Designing a nanobody against a MoaD-related domain

The target is a molybdopterin cofactor biosynthesis MoaD-related C-terminal domain-containing protein from Candidatus Chloroploca, or possibly one domain of it. The site spans several strands and adjoining loops, with a mix of aromatic, aliphatic and charged side chains.

Target sequence: MNTINFDEPIRAVPLWLLRAYLEELGGTLEGDYAVRGTDWYAYLTQLHDYEVGSLRIGQVYIAFEGDTNALQPIRDGLTVKLQTRGGG

Starting nanobody: QVQLVESGGGLVQAGASLRLSCAASGSLSSINIIEMGWYRQAPGKQRELVAAIIVAIDYENYADSVKGRFTISRDRAKNMVYLQMNSLKPEDTAVYYCNFVYFRRLRAYESWGQGTQVTVSS

Modelled complex:
Amino acid sequence: MNTINFDEPIRAVPLWLLRAYLEELGGTLEGDYAVRGTDWYAYLTQLHDYEVGSLRIGQVYIAFEGDTNALQPIRDGLTVKLQTRGGG
Amino acid sequence: QVQLVESGGGLVQAGASLRLSCAASGSLSSINIIEMGWYRQAPGKQRELVAAIIVAIDYENYADSVKGRFTISRDRAKNMVYLQMNSLKPEDTAVYYCNFVYFRRLRAYESWGQGTQVTVSS
Repeated sequence: MNTINFDEPIRAVPLWLLRAYLEELGGTLEGDYAVRGTDWYAYLTQLHDYEVGSLRIGQVYIAFEGDTNALQPIRDGLTVKLQTRGGG
Repeated sequence: QVQLVESGGGLVQAGASLRLSCAASGSLSSINIIEMGWYRQAPGKQRELVAAIIVAIDYENYADSVKGRFTISRDRAKNMVYLQMNSLKPEDTAVYYCNFVYFRRLRAYESWGQGTQVTVSS
């Protein structure tokens, strides 16, 4: 399925890679957990692993701040990166 | 600035319960709280996550060592966060710190309390 819901945690993609993708979309990295855009901001939180049977799958939640018009291109661009490059 | 004050710590025997509270005050207008949580630090060890709530999705993030024993909760109206600690063990002995992460003006900030001591004797 090609739709990614950013209102939920993103699974199977490490935090450092999500940060890098946001940087490629025009953001500036701030420390280990944040990315600053011109009209938007993202704060990334490493969550406890999602467990299915014996598998442990990483989860990261991204809290976005900004107007809908500023955030939509960022979410769309991140979706493309995740669909074409995956979590790694 | 957002100021945090913890309460509820103390000395208890193993197996007992404690409830920690954290009250936020100060400049609370025009902020968007993203996370509320509890961290702890034992002497000679690094500060570690105990439990946190991701506010927008009401997600509770627990350390493995406390799952099933500790419960985080919040008062949505009062910007309070709580930690119910059941079945306490000597290994839970630490200073417990409250932490808020919030947005203001397209930037994230963290506030930390001064900590409350929890000591669990065998």

Residues are numbered sequentially along each chain, without an antibody scheme. Every structure and binding outcome here is computed rather than measured. Each design replaces nanobody residues in the incumbent, the best design so far, which is initially the starting sequence.

1. In the nanobody's CDR2, Y59 rests against target L47. In CDR3, L106 contacts target D39, W40 and E65, with a backbone hydrogen bond to E65. Is Y59N with L106R a gain, a loss or a wash? A large predicted loss. No reliable binding geometry emerges. Both replacements trade hydrophobic surface for polar groups, and either could be responsible.

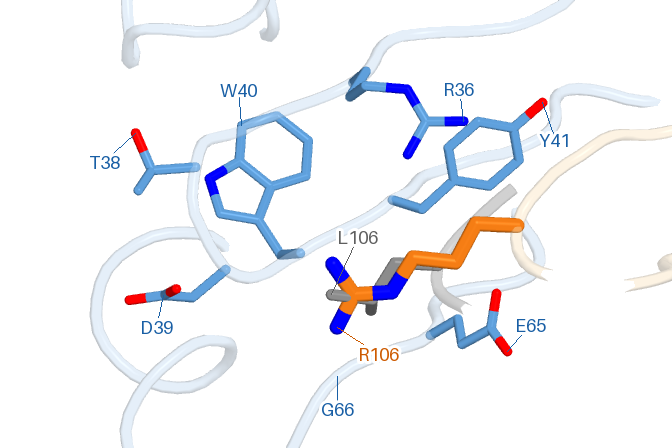
L106R near target D39, W40 and E65, with the old side chain gray, the new one orange and target residues blue. Throughout, dashed lines are the polar contacts of just the one model drawn; the text follows the consensus of the predictions, so the two can differ.

2. F103, in CDR3, nestles among target Y41, Y43, A63, F64 and E65. Does F103N gain or lose affinity? It is predicted to lose affinity. Of those partners, N103 keeps only E65, and L106 loses its backbone hydrogen bond, although binder N32 gains a bond to E65. A small amide probably cannot cover this largely nonpolar patch as a phenyl ring does.

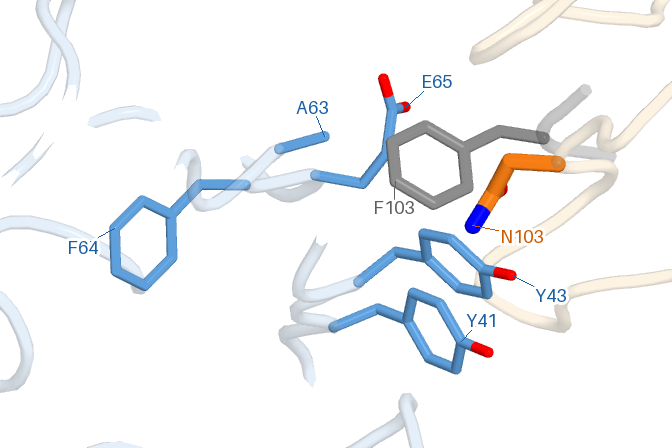
F103N with target Y41, Y43, A63, F64 and E65.

3. I34, in CDR1, touches target A63. Would I34L bind more weakly or more strongly than the incumbent? Far more weakly, the prediction says, and the nanobody finds no dependable placement. One contact hardly explains so much. Leucine is the same size but branches farther from the backbone, so shape may matter here.

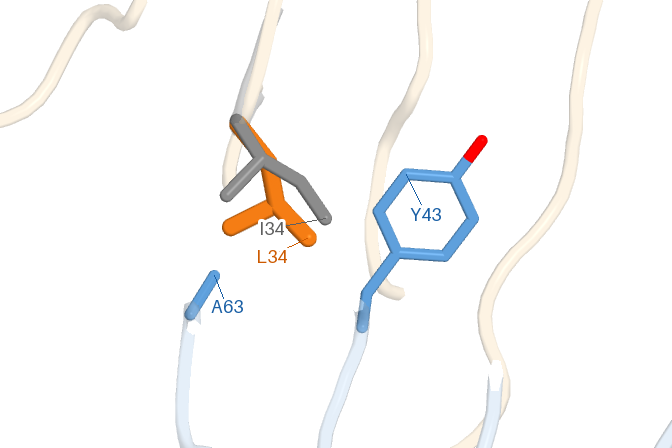
I34L, overlaid on the earlier design's pose, with target Y43 and A63.

4. Besides I34 against target A63 and L106 against D39, W40 and E65, the binder sets I54 of CDR2 against target T45, L47 and Y61. Could I34V, I54V and L106A together tighten the hold? No, the modelled hold is much looser, with no settled arrangement. Shrinking three hydrophobic side chains may leave gaps, though their separate costs are unknown.

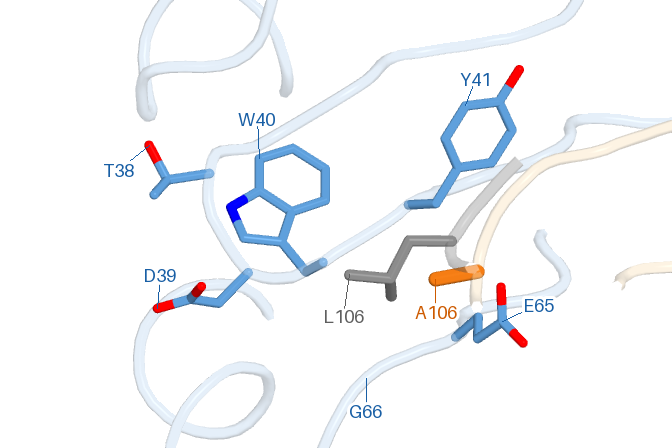
L106A, overlaid on the earlier design's pose, with target D39, W40 and E65.

5. What about L106Y alone, replacing the leucine beside target D39, W40 and E65: gain, loss or wash? A predicted loss. Y106 touches target E65 and G66 but leaves D39 and W40, and its backbone bonds to target R36 instead of E65. The ring seems to shift the loop into a less favorable position.

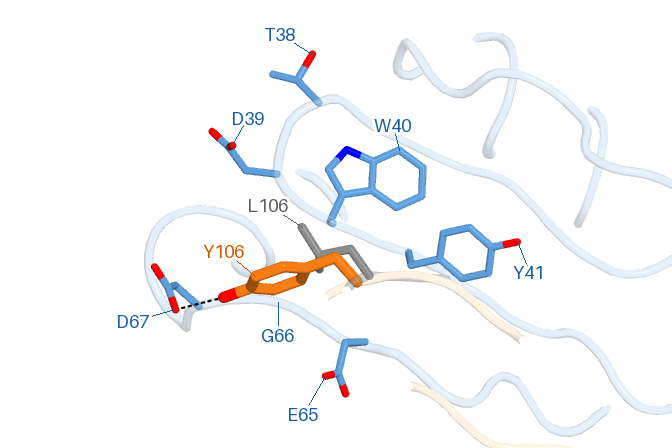
L106Y with target D39, W40, E65 and G66.

6. I57, in CDR2, lies against target P9 and Y61. Does affinity rise or fall with I57W? Predicted affinity falls sharply, and no credible complex forms. Tryptophan is also hydrophobic, but its double ring is probably too bulky for this spot.

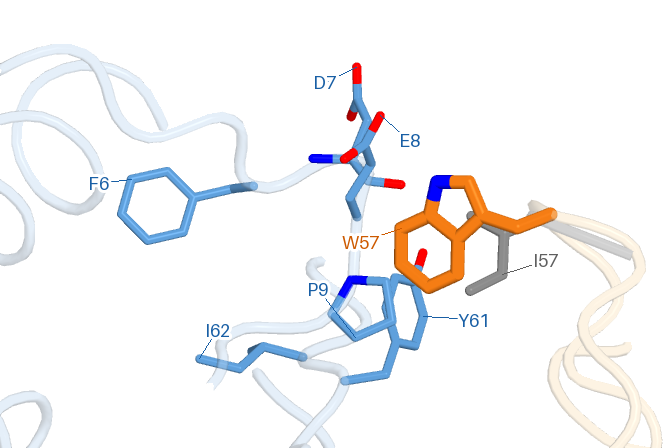
I57W, overlaid on the earlier design's pose, with target P9 and Y61.

7. N32, in CDR1, makes no lasting contact with the target. Would N32R bind more weakly or more strongly? More strongly, by prediction, and it becomes the incumbent. R32 forms a salt bridge with target E65 and a hydrogen bond to the backbone of target F64. Arginine's reach and positive charge appear to outweigh the loss of L106's backbone bond to E65.

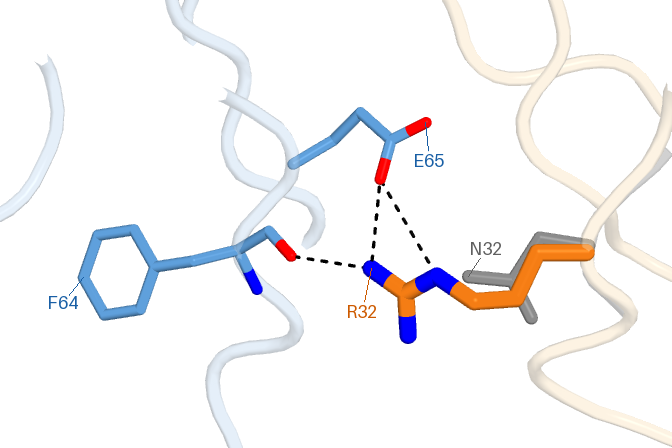
N32R with target F64 and E65.

8. R32 now holds target F64 and E65, I54 meets target T45, L47 and Y61, and Y59 meets L47. Could R32L, I54N and Y59T give a firmer grip? No, the computed grip is far looser, and the placement is uncertain. The design removes the salt-bridging charge and makes two hydrophobic contacts smaller or more polar, any of which could hurt.

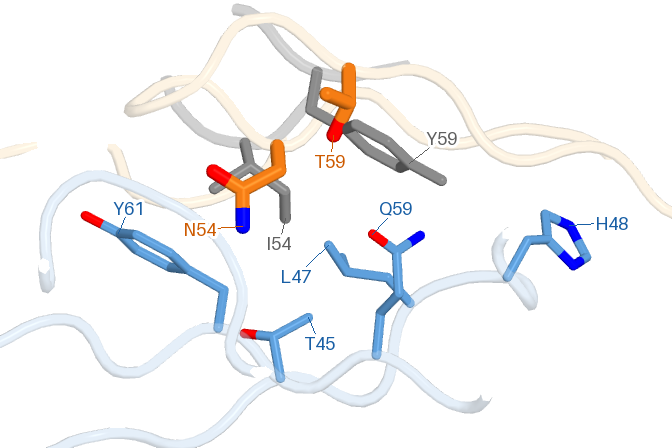
I54N and Y59T with target T45, L47 and Y61.

9. In the incumbent, I34 touches target Y43 and A63, while R107 of CDR3 lies against target Y41 and the like-charged R36. Is I34K with R107S a gain, a loss or a wash? A large predicted loss. K34 forms a salt bridge with target E65 and S107 a hydrogen bond to R36, but I34's nonpolar contacts vanish, and both R32 and F103 let go of target F64. The new polar bonds apparently cannot repay the disturbed packing.

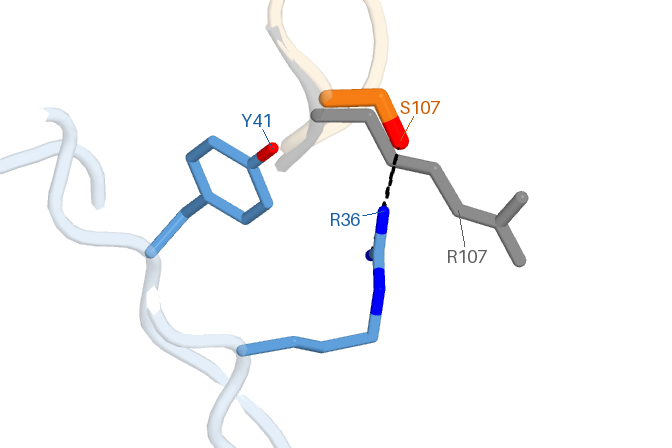
R107S with target R36 and Y41.

10. A108, in CDR3, sits against target Y41 and Y43. Does A108L gain or lose affinity? It loses affinity in the prediction. L108 meets the same tyrosines and Y59 gains a bond to the backbone of target H48, but binder E35, I57 and N61 lose packing against target T45, P9 and L47, respectively. In these surroundings, the extra bulk may tilt the nanobody.

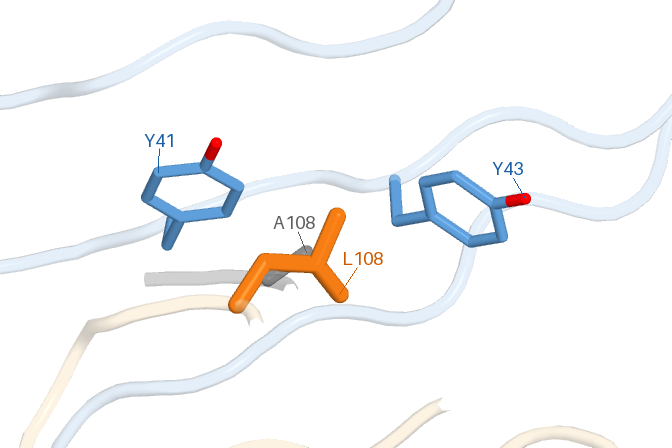
A108L with target Y41 and Y43.

11. R107 adjoins target R36 and Y41, A108 meets Y41 and Y43, and E110, also in CDR3, only grazes Y43. Would R107L, A108L and E110Y together bind more weakly or more strongly? More strongly, as modelled, and all three enter the incumbent. L107 makes little contact, L108 meets both tyrosines, and Y110 lies against Y43. L106 regains its backbone bond to target E65, while the hydrogen bonds to target H48 pass from binder N61 and D64 to Y59 and Y62. Relieved charge repulsion and added aromatic contact may both help. Since A108L alone fares worse, the gain appears to need at least one of its companions.

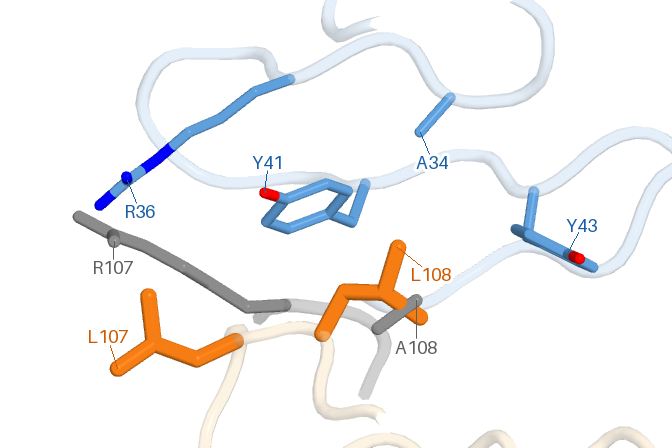
A108L and R107L with target R36, Y41 and Y43.

12. Y59 now touches target L47 and bonds to the backbone of target H48, while its CDR2 neighbor E60 has no stable contact. Could Y59F with E60D tighten the hold? Yes, the predicted hold is tighter, and the pair is carried forward. F59 lies against L47 and H48, which D60 just brushes. Binder N61 recovers its contacts with those two residues and binder D64 forms a salt bridge with target R56, though I54 leaves target T45. This edge of the interface seems to settle better, but neither replacement can take sole credit.

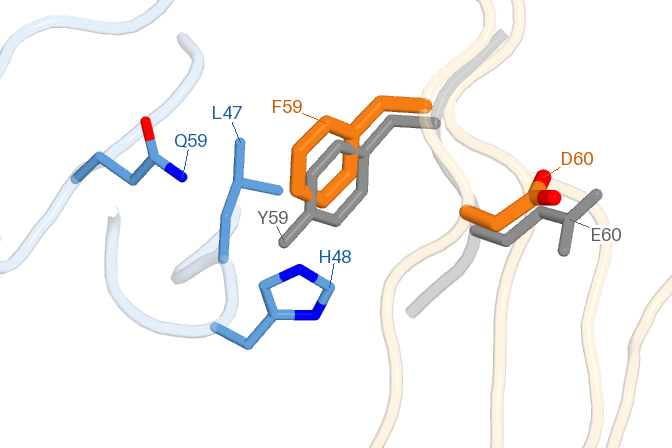
Y59F and E60D with target L47 and H48.

13. With F59 against target L47 and H48, is F59I a gain, a loss or a wash? A computed loss. I59 gives up L47 and scarcely reaches H48, and F103 loses contact with target F64. Hydrophobicity alone seems insufficient without the ring's breadth.

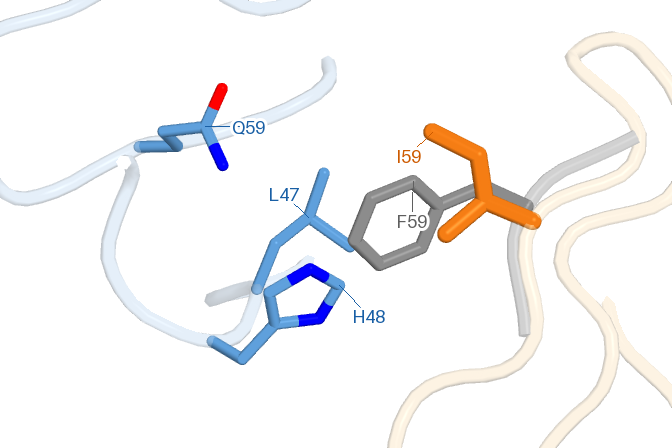
F59I with target L47 and H48.

14. F103 contacts target Y41, A63, F64 and E65, and L106 both touches E65 and bonds to it through the backbone. Does F103H with L106F gain or lose affinity? It is predicted to lose a great deal, with no trustworthy geometry. The two effects cannot be separated, but a more polar residue at 103 and a ring at 106 each echo an earlier loss.

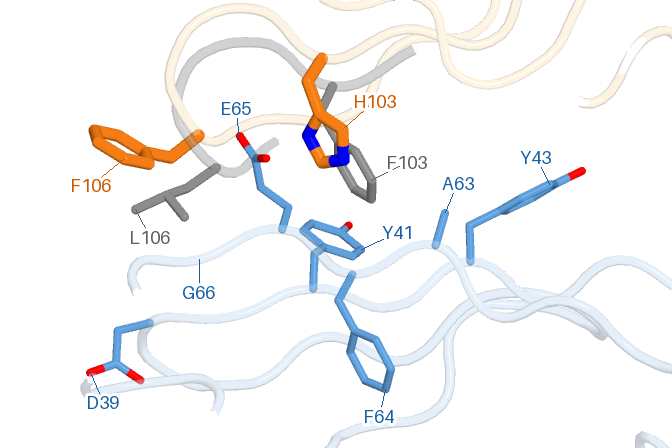
F103H and L106F, overlaid on the earlier design's pose, with target Y41, A63, F64 and E65.

15. I57 rests against target P9 and Y61, and L107 only skims target R36 and Y41. Would I57L with L107E bind more weakly or more strongly? Probably neither: the prediction is roughly equal, so the incumbent stays. L57 keeps both contacts, and E107 forms a salt bridge with R36. The bridge may barely repay the cost of shedding water, or the two replacements may offset each other.

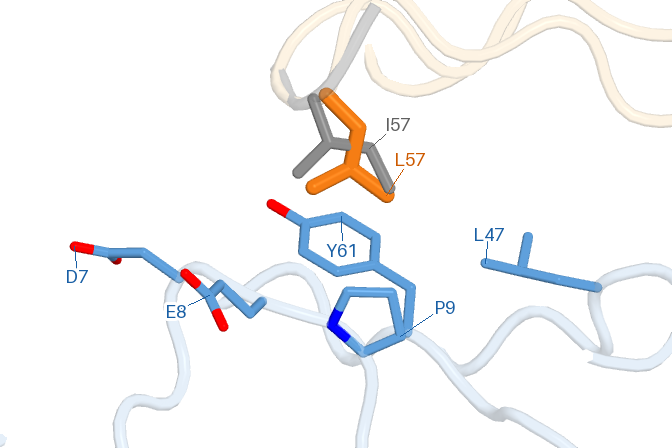
I57L with target P9 and Y61.

16. R32 engages target E65 and the backbone of target F64. Could R32G give a tighter hold? No, a looser one is expected. Glycine makes no persistent contact, and L106's backbone bond to E65 disappears too. This supports the inference that the arginine side chain anchors this part of the interface.

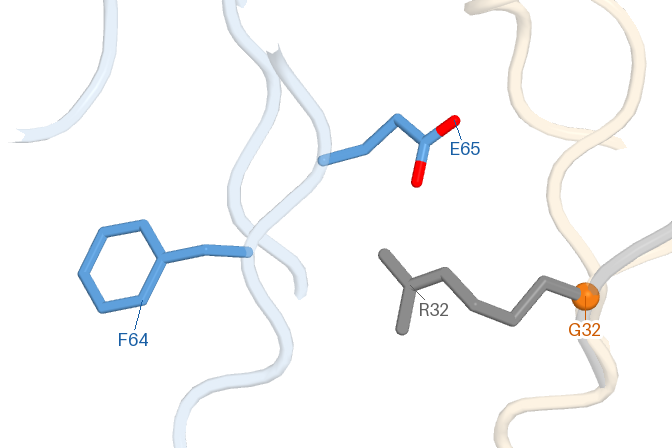
R32G with target F64 and E65.

The best design overall is design 12, which carries N32R, Y59F, E60D, R107L, A108L and E110Y. It is predicted to bind far better than the start, and its interface is modelled with confidence.

Final nanobody: QVQLVESGGGLVQAGASLRLSCAASGSLSSIRIIEMGWYRQAPGKQRELVAAIIVAIDFDNYADSVKGRFTISRDRAKNMVYLQMNSLKPEDTAVYYCNFVYFRRLLLYYSWGQGTQVTVSS

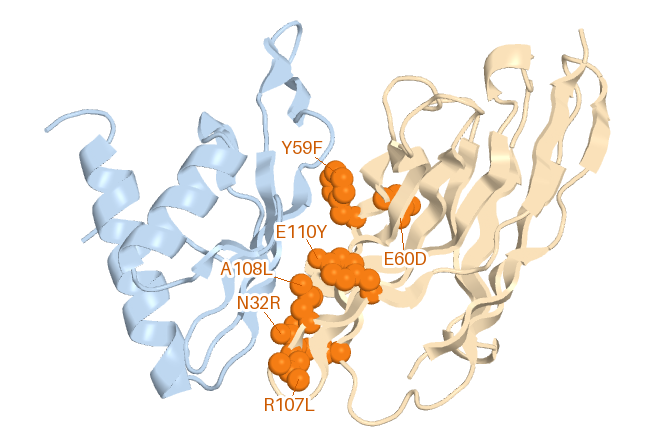
The whole final complex, with the target pale blue, the nanobody pale orange and side chains that differ from the start as orange spheres.

What does this target want from a binder? The predictions favor hydrophobic cover for its Y41, Y43 and A63, supplied by isoleucine at binder position 34, valine at 101, phenylalanine at 103, and leucine at 108 in company with L107 and Y110. Around target P9, L47, H48 and Y61, they favor mid-sized aliphatic side chains at 54 and 57 and an aromatic ring at 59. At target E65, they favor arginine at 32 and leucine at 106. Binder E35, N61, Y62, D64 and K67 complete the interface with polar bonds, though none is tested by replacement.

The predictions argue against leucine at 34, tryptophan at 57, isoleucine at 59, asparagine at 103, tyrosine at 106, glycine at 32, and leucine at 108 on its own. They also discourage trading close nonpolar contacts for polar ones, since a new salt bridge does not by itself ensure better predicted binding.